# Editing a minibinder against a viral DM2 domain-containing protein

The target was a DM2 domain-containing protein from a viral metagenome.

Target sequence: MSTKMEQANGENTENLVEQFSTILTTLTAFRTQITTLQNQVKVLEKNVKKQMKTYEKEAKKNKNKGNRKASGFAVGGPVSKELCNFMGKPTDSKLARTEVTQYLIQYIKDNNLQWAENRKIIKPDSKLKKLLKPAKNEDVTYFNLQKLMNKHFIKNTKSVSAQQQ

Starting binder sequence: PSDEEIREMVFRIFRREARKYFREMMGPEKEEEFEEMMEGFRENFDNFDVSEAPKVLADNMKIMKMNLNAILQ

In silico complex, binder last:
């Protein structure tokens, strides 16, 4: 009997890399697309890393430009009436996901809704429960909060391309 | 590549960077919780203007950081 404490015990991250390689092998059937996708992934990764570093620096020290509403995707989009009412906003408000999340976290803190012994768990009051509508057996946590909120963000289905000529 | 393929790549990049941050903050053994969070973020990557991919990534990373920081405070 040859007992060897091989690889898997020490490096679970490498097992994930192997699974990723298997996925890539499955995609090899689209070899031309894969090459193009790889190049675009590299460009995106570099641009994202640059933008995240630049954005983090500018956001921390900087509001001298006041460009907080310069980009269209920073404005936010349509949300449900229930969410508007929860936040005390007009029912036709356009809200960014970041500002909604910030409000929710502040609300949870202000009303002491985090469970002190396990701070990932949120014990919603009646008002928050009516907003989130968790399933009967579903705990509310910071791990599923975005999922429970997704229904309140109206998808931007402005199908300008729906013109048929 | 199609816009749909680009959106999938952007989500994969987000997921990879998010996993690094999640493991740093919550530890490497909470992969099930990480996957649960990714279910909630998935829909944010289904329908966006691909020219805005850097901002979409940044916004979603910011939201994830806010949620994790709320646990640790």
């Amino acid at each position: 009997m040859s007992t060897k404490m091989e690889q898997a015990n020490g490096e679970n991250t490498e097992n994930l890399v192997e699974q990723f390689s298997t996925i890539l092998t499955t995609l090899t059937a689209f070899r031309t697309q894969i090459t193009t996708l790889q190049n675009q992934v590299k460009v995106l990764e570099k641009n994202v890393k640059k933008q995240m570093k630049t954005y983090e620096k500018e956001a921390k020290k900087n509001k001298n430009k006041g460009n907080r509403k310069a980009s269209g995707f920073a404005v936010g989009g349509p949300v449900s009436k229930e969410l508007c009412n929860f936040m005390g906003k007009p029912t036709d408000s356009k809200l960014a996901r970041t500002e909604v999340t910030q409000y929710l976290i502040q609300y949870i803190k202000d009303n002491n809704l985090q469970w002190a012994e396990n701070r990932k768990i949120i014990k919603p009051d009646s008002k928050l429960k009516k907003l989130l509508k968790p399933a009967k057996n579903e705990d509310v946590t910071y791990f599923n909060l975005q999922k429970l909120m997704n229904k309140h963000f109206i998808k931007n289905t402005k199908s300008v391309s729906a013109q048929q000529q | 590549p199609s816009d749909e393929e680009i959106r999938e790549m952007v989500f994969r990049i987000f997921r990879r960077e998010a996993r690094k941050y999640f493991r740093e903050m919550m530890g490497p053994e909470k992969e099930e919780e990480f996957e649960e969070m990714m279910e909630g973020f998935r829909e944010n990557f289904d329908n966006f203007d691909v020219s805005e991919a850097p901002k979409v990534l940044a916004d979603n990373m910011k939201i994830m950081k806010m949620n994790l920081n709320a646990i640790l405070q």

All structures here were predicted, and each outcome came from a computed assessment of the interface, with nothing measured.

## Step 1: E5D + I13K + E33I

E5D + I13K + E33I ranked about level with the starting binder, which remained the working design. Binder position 5 made no lasting contact in either form. In a shifted pose, Lys13 lay against target Gln40, whereas Ile13 had met Glu45. Ile33 gave up the glutamate's salt bridge to target Lys120 but still touched Phe143, suggesting that the bridge was dispensable.

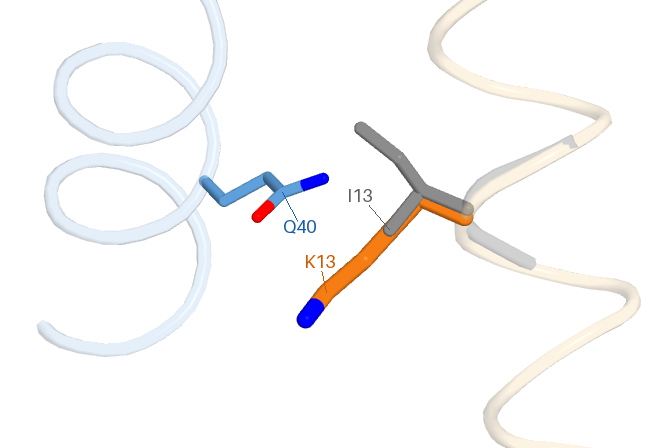
I13K near target Gln40, with the old binder overlaid on the new pose; in close-ups, old side chains are gray, new ones orange and target residues blue. Dashes in these pictures mark polar contacts in a single prediction; the text follows the consensus of the predictions, so the two can differ.

## Step 2: E39K + A70L

E39K + A70L ranked far lower and was dropped. The variant could not be placed reliably on the target, so only the old contacts offered clues. Binder Glu39 had formed a salt bridge with target Lys147, which a lysine would be expected to repel. Binder Ala70 had nestled against target Ile105 and Tyr142, where leucine might have been too large.

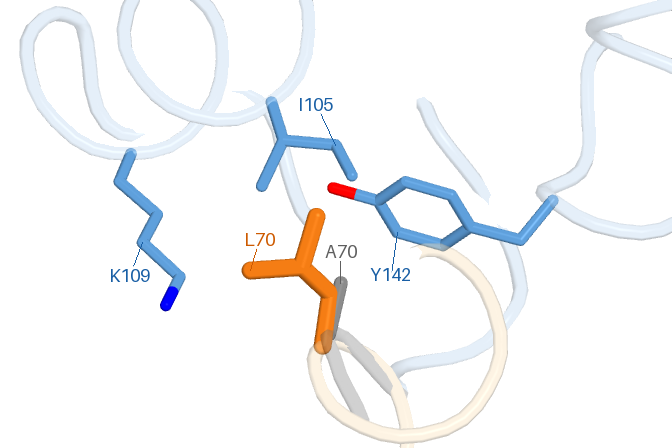
A70L overlaid on the earlier pose, with target Ile105, Lys109 and Tyr142.

## Step 3: P1S + E36Y + K55L

The ranking hardly moved with P1S + E36Y + K55L, and the edits were not kept. The binder's first residue stayed clear of the interface. Glu36, in its second helix, had rested on target Phe143 and Asn144; tyrosine left Phe143 and hydrogen-bonded to Glu138 and Asn144. Binder Leu55 sat more firmly on target Tyr55 and Phe73 than lysine had. These new contacts brought no net advantage.

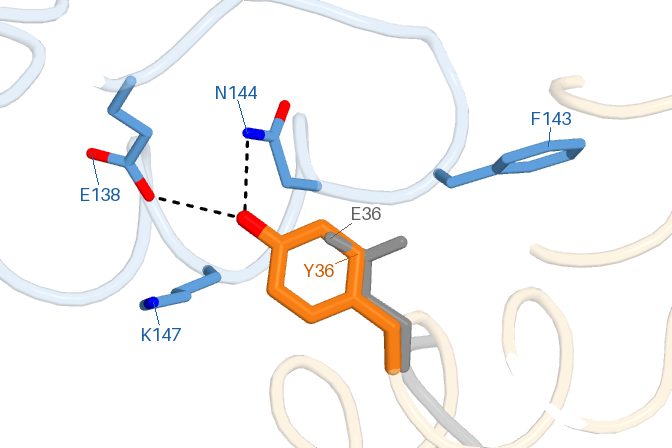
E36Y with target Glu138, Phe143, Asn144 and Lys147.

## Step 4: F22Q + E43D

F22Q + E43D underperformed badly in silico and was discarded. Phe22, in the binder's first helix, had leaned on target Phe143, and the polar glutamine lost that contact. In the second helix, Asp43, one carbon shorter than glutamate, only grazed target Asn150. Either loss could have mattered, and the step did not separate them.

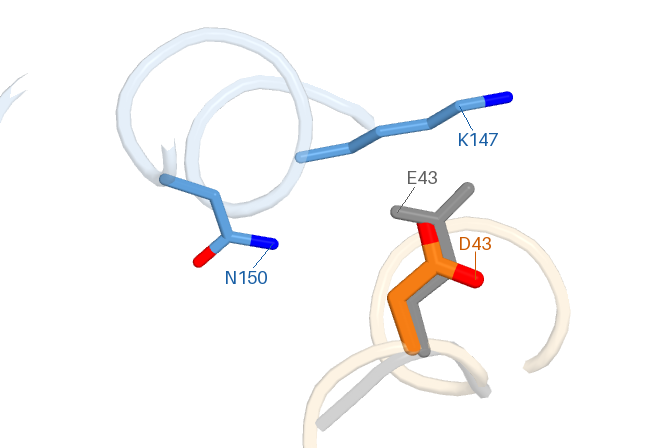
E43D near target Lys147 and Asn150, with the old binder overlaid on the new pose.

## Step 5: F22V + E33H + K55L

F22V + E33H + K55L performed much like the working design, which stayed in place. Binder His33 replaced the salt bridge to target Lys120 with a hydrogen bond and kept touching Phe143. This time binder Leu55 found no stable partner. Val22 lost the contact with target Phe143, just as glutamine had, so that loss alone seemed insufficient to explain step 4.

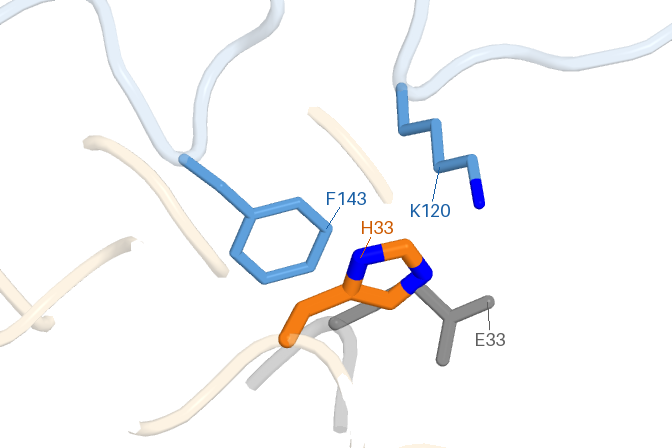
E33H with target Lys120 and Phe143.

## Step 6: F22L + N67S

F22L + N67S ranked neither higher nor lower and was set aside. Binder Leu22 only brushed target Phe143, but binder Met26 and Leu68 now reached that ring, perhaps compensating. In the third helix, Ser67 lay against target Tyr142 as asparagine had. A smaller polar side chain appeared adequate there.

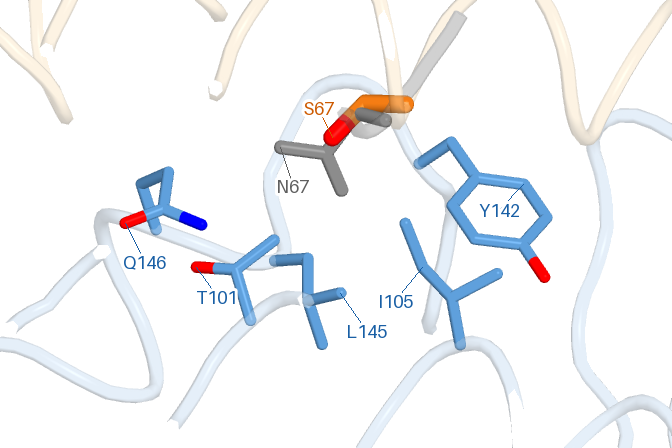
N67S with target Thr101, Ile105, Tyr142, Leu145 and Gln146.

## Step 7: N47D + L57I

N47D + L57I outperformed the starting binder in silico and became the working design. In a binder loop, Asn47 had lacked a regular partner, while Asp47 came just within reach of target Lys158. A negative charge plausibly suited this lysine-rich stretch. Binder Ile57 retained leucine's hydrophobic contact with target Val48.

Elsewhere, binder Met26 met target Phe143, and binder Lys55 hydrogen-bonded to the backbone of target Phe73. The changes at the edited sites were subtle, and neither edit could be credited alone.

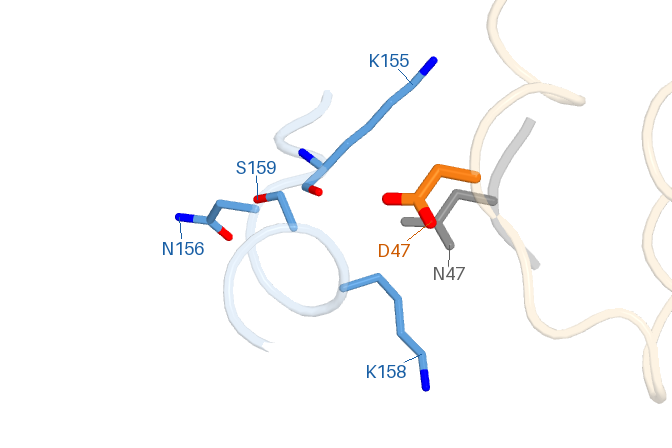
N47D with target Lys155, Asn156, Lys158 and Ser159.

## Step 8: E39D + F41R + I63F

With E39D + F41R + I63F, the variant ranked far below the new working design and was rejected. Binder Asp39 preserved the salt bridge to target Lys147, and Arg41 still touched target Gln146, although it put a charge in place of a hydrophobic ring. Binder Ile63 had fitted among target Arg97, Thr98, Thr101 and Gln146. Phenylalanine kept only Arg97 and Thr98, and the pose moved, suggesting that the ring fitted this spot poorly.

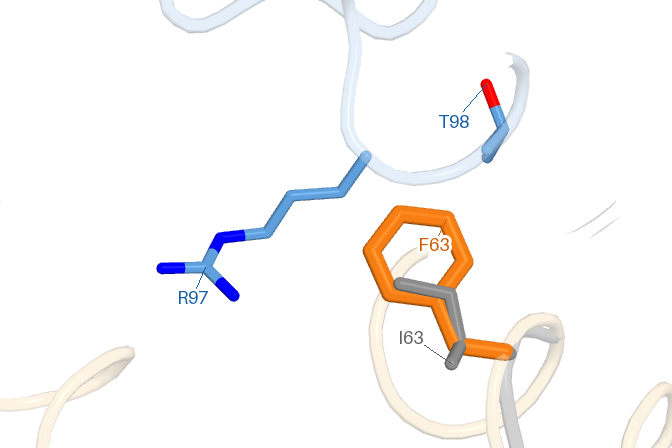
I63F near target Arg97 and Thr98, with the old binder overlaid on the new pose.

## Step 9: K62L + N67L

K62L + N67L left the ranking essentially unchanged and was not adopted. Binder Lys62 had skimmed target Tyr55 and Thr98, whereas leucine settled against Val48, Met52 and Thr98. Binder Leu67 exchanged target Tyr142 for Thr101, Ile105 and Gln146. Meanwhile, binder Met66 lost target Gln102. The added hydrophobic packing may have rearranged the interface without improving its fit.

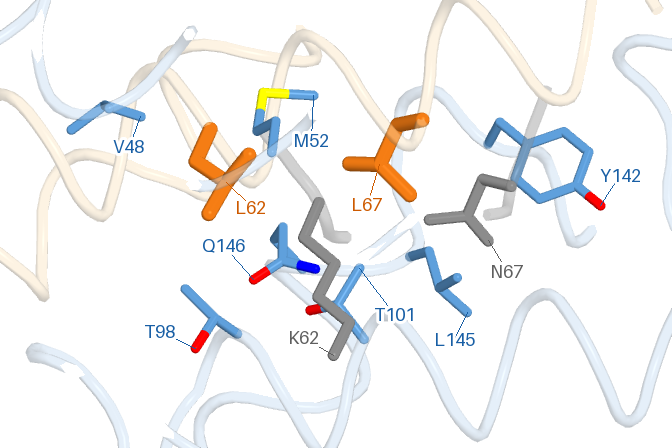
K62L and N67L with target Val48, Met52, Thr98, Thr101, Tyr142 and Gln146.

## Step 10: E43L + A53G

E43L + A53G ranked much lower and went no further. In the working design, binder Glu43 rested on target Asn150 and made both a salt bridge and a backbone hydrogen bond with Lys155. Leucine kept none of these. Binder Gly53 lost alanine's faint contact with target Leu44 and may have loosened the third helix. The pose changed too, taking binder Phe22 and Met26 off target Phe143.

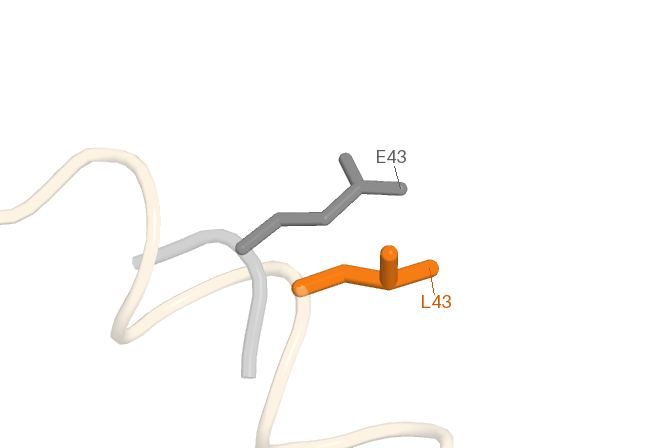
E43L, with the old binder overlaid on the new pose and no target residue close enough to draw.

## Step 11: F22S + F41Y

A steep fall in rank followed F22S + F41Y, so the working design stood. Binder Ser22 no longer reached target Phe143, while Tyr41 stayed against target Gln146. The salt bridge from binder Glu43 to target Lys155 also disappeared. Since valine and leucine had been tolerated at position 22, hydrophobic character may have mattered more than direct contact, perhaps by supporting the binder's own fold. The added hydroxyl at position 41 could also have contributed.

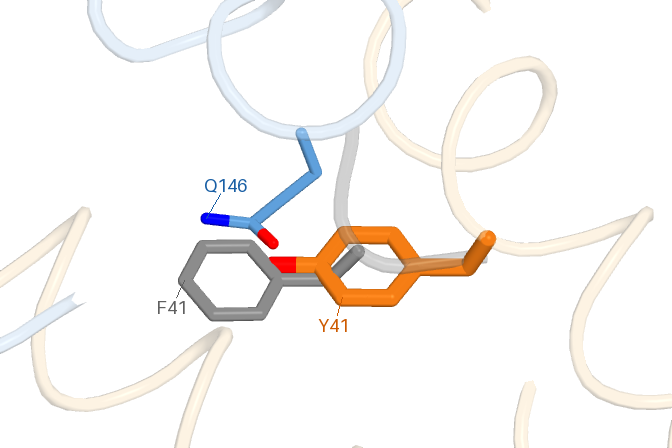
F41Y with target Gln146.

## Step 12: F22Q + A53V

F22Q + A53V underperformed in silico and was not retained. Binder Val53 made fuller contact with target Leu44 than alanine had. However, binder Gln22 scarcely reached target Phe143, Met26 left that ring, and Lys55 lost its hydrogen bond to the target backbone. Once again a polar residue at position 22 accompanied a decline, although valine, which is less suited to helices than alanine, might have shared the blame.

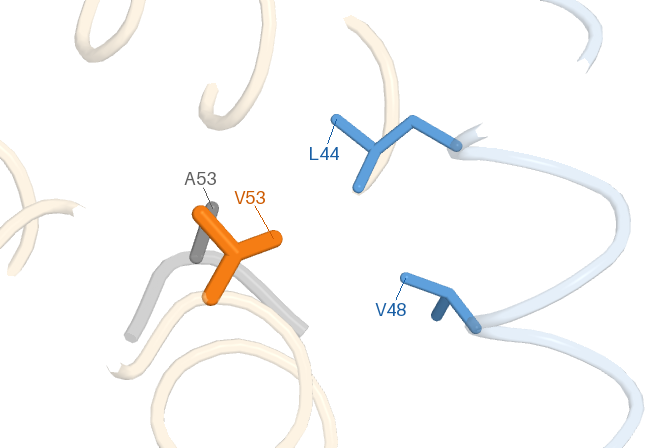
A53V with target Leu44 and Val48.

## Step 13: G40R + A53P + A70D

G40R + A53P + A70D ranked far lower and was abandoned. No dependable pose emerged, and each edit offered a possible cause. Binder Gly40 had approached closely enough for its backbone to hydrogen-bond to target Asn150, probably leaving little room for arginine. Proline at position 53, near target Leu44, could have disturbed the binder's third helix. Asp70 would have placed a charge against the largely hydrophobic target side chains Ile105 and Tyr142.

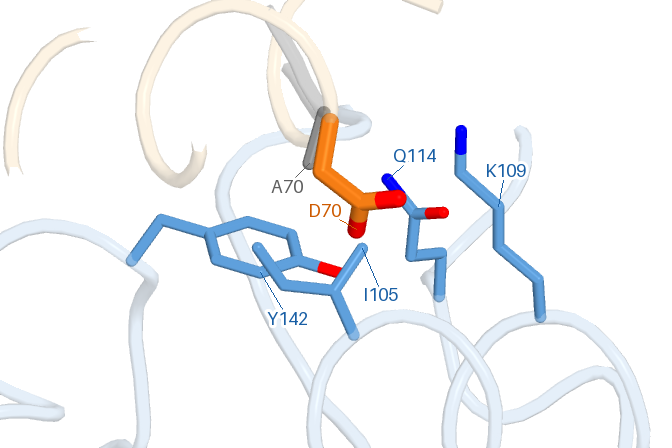
A70D overlaid on the earlier pose, with target Ile105, Lys109, Gln114 and Tyr142.

## Step 14: E43I + D59S + M66A

E43I + D59S + M66A underperformed by a wide margin in silico, and none of the edits was kept. Binder Ile43 lost the bonds to target Lys155 and hardly met Asn150. Binder Ser59 gave up aspartate's contact with target Phe73, and Lys55 also let go of that residue. Binder Met66 had stretched across target Thr98, Thr101 and Gln102, while alanine only brushed Thr101 and Ile105. The thinning of several contact patches together probably explained the drop.

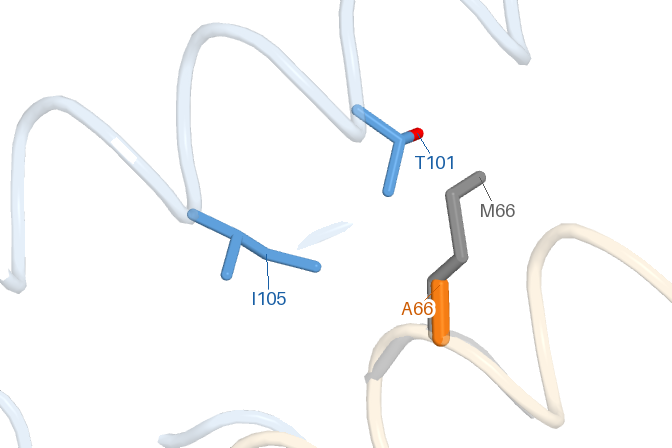
M66A near target Thr101 and Ile105, with the old binder overlaid on the new pose.

## Step 15: A58E + N67L + A70F

The variant carrying A58E + N67L + A70F ranked far lower and was discarded. Binder position 58 swapped a glancing contact with target Gln51 for one with Met52. Leu67 found the same partners as in step 9, where it had been tolerated. Binder Phe70 pressed on target Ile105, Lys109 and Tyr142 but lost alanine's backbone hydrogen bond to Gln114.

The pose also shifted, bringing binder Lys30 near the like-charged target Lys120. The bulky ring was a plausible cause, though the new charge at position 58 could not be excluded.

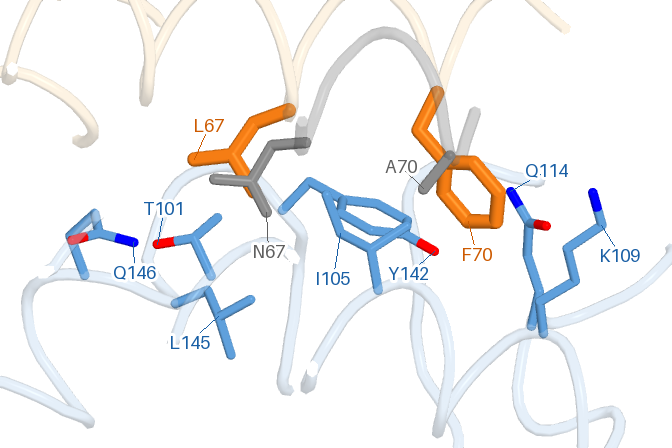
A70F and N67L with target Thr101, Ile105, Lys109, Gln114, Tyr142 and Gln146.

## Step 16: E17M + N44S + K62L

E17M + N44S + K62L ranked higher and was carried forward as the working design. Binder Glu17 had sat near target Glu45, pairing two negative charges; methionine removed that likely repulsion and packed against the glutamate. Binder Ser44 preserved asparagine's hydrogen bond to target Arg97. Leu62 settled on target Tyr55, and binder Lys65 gained a salt bridge to target Glu56, while Glu43 lost its backbone hydrogen bond to target Lys155.

Because K62L had brought no gain alongside N67L, charge relief at position 17 was an attractive explanation, but no variant isolated it.

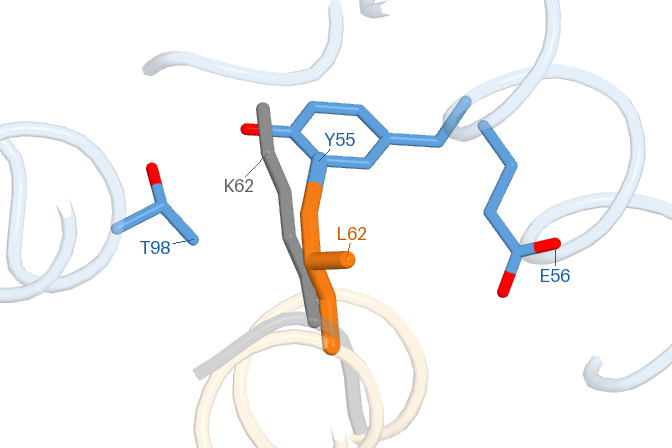
K62L with target Tyr55, Glu56 and Thr98.

## Step 17: I13H + F41H + A58L

I13H + F41H + A58L roughly matched the working design in rank and did not replace it. Binder His13 maintained isoleucine's contact with target Val41, while binder His41 held target Gln146 more loosely than phenylalanine had. Binder Leu58 turned light contacts with target Val48 and Gln51 into closer packing and added Phe73. Gains and losses may have cancelled, or these positions may simply have been permissive.

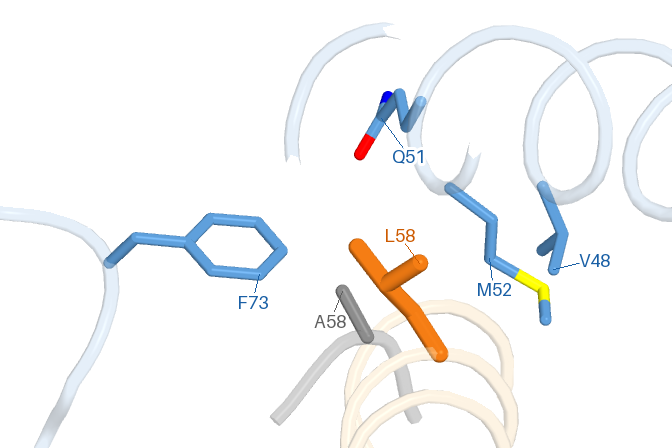
A58L with target Val48, Gln51, Met52 and Phe73.

## Step 18: G40A + E43N + I71E

G40A + E43N + I71E ranked lower and was left behind. Binder Ala40 kept the backbone hydrogen bond to target Asn150 and added contacts with Gln146 and Lys147. Asn43 stayed on target Asn150 and hydrogen-bonded to Lys155. Binder Glu71 had the same target neighbours as isoleucine: Lys120, Tyr142 and Phe143.

The contacts at the edited sites therefore did not explain the decline. Placing a charge against two aromatic rings may have been costly, as may the separation of binder Ile63 from target Thr101.

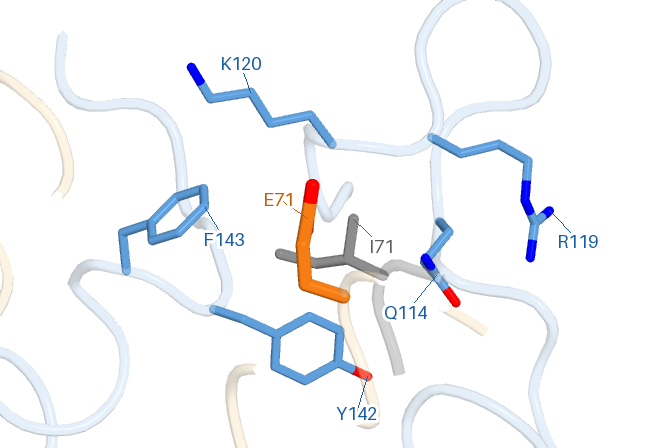
I71E with target Gln114, Arg119, Lys120, Tyr142 and Phe143.

## Step 19: P54F + A70L

P54F + A70L underperformed the working design in silico and was not adopted. Binder Pro54 had only grazed target Leu44, while phenylalanine lay against target Leu44 and Asn47. Binder Leu70 kept alanine's contacts, added packing on target Ile105 and formed a backbone hydrogen bond with Arg119. However, binder Met66 lost target Thr98. The larger side chains may have nudged the third helix out of its preferred position, despite making more contacts themselves.

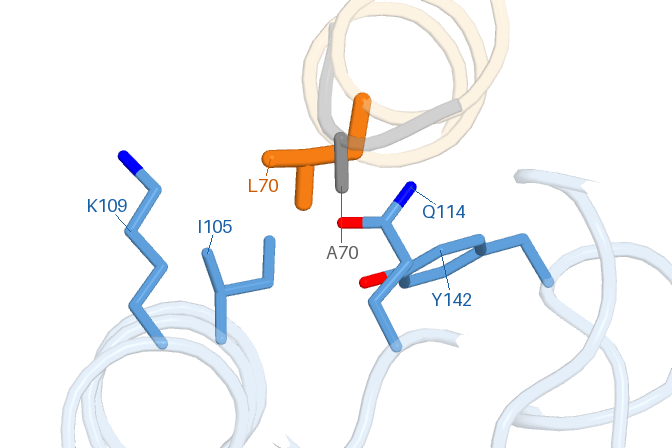
A70L with target Ile105, Lys109, Gln114 and Tyr142.

## The final design

The best design was the one from step 16, carrying E17M + N44S + N47D + L57I + K62L. It ranked higher than the starting binder, and its interface was predicted with confidence.

Final binder sequence: PSDEEIREMVFRIFRRMARKYFREMMGPEKEEEFEEMMEGFRESFDDFDVSEAPKVIADNMLIMKMNLNAILQ

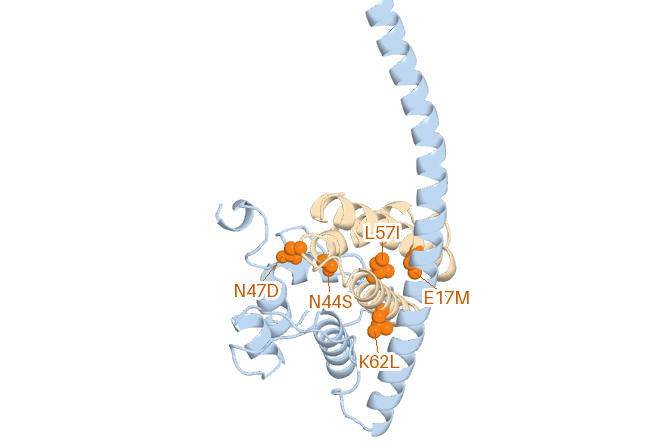
The final complex, with the target pale blue, the binder pale orange and side chains that differ from the start as orange spheres.

## What this target wants from a binder

Every step combined edits, so these preferences were inferred from patterns. The predictions favored close packing by the binder's third helix: Ile63 and Met66 over target Thr98 and Thr101, a small Ala70 against Tyr142, and hydrophobic Ile71 beside Tyr142 and Phe143. Binder Phe22, Glu33, Glu36 and Met37 also surrounded target Phe143. Position 22 accepted other hydrophobic residues, while position 33 did not need its charge.

Along the second helix, the predictions favored Glu39 facing target Lys147, with Gly40 and Glu43 at target Asn150. A small hydrogen-bonding side chain at binder position 44 suited target Arg97. The improved designs also had Asp47 near the target's lysine-rich tail, uncharged Met17 beside Glu45, Ile57 on Leu44 and Leu62 on Tyr55.

The predictions disfavored polar residues at binder position 22, bulk or charge at 70, and replacement of Gly40, Glu43 or Ala53; each such variant ranked lower. An aromatic ring at 63, a shortened side chain at 66 and a charge at 71 were also suspect, on one observation each. Extra contacts alone did not reliably raise the rank, and the predictions favored keeping the existing fit while improving the charge match around it.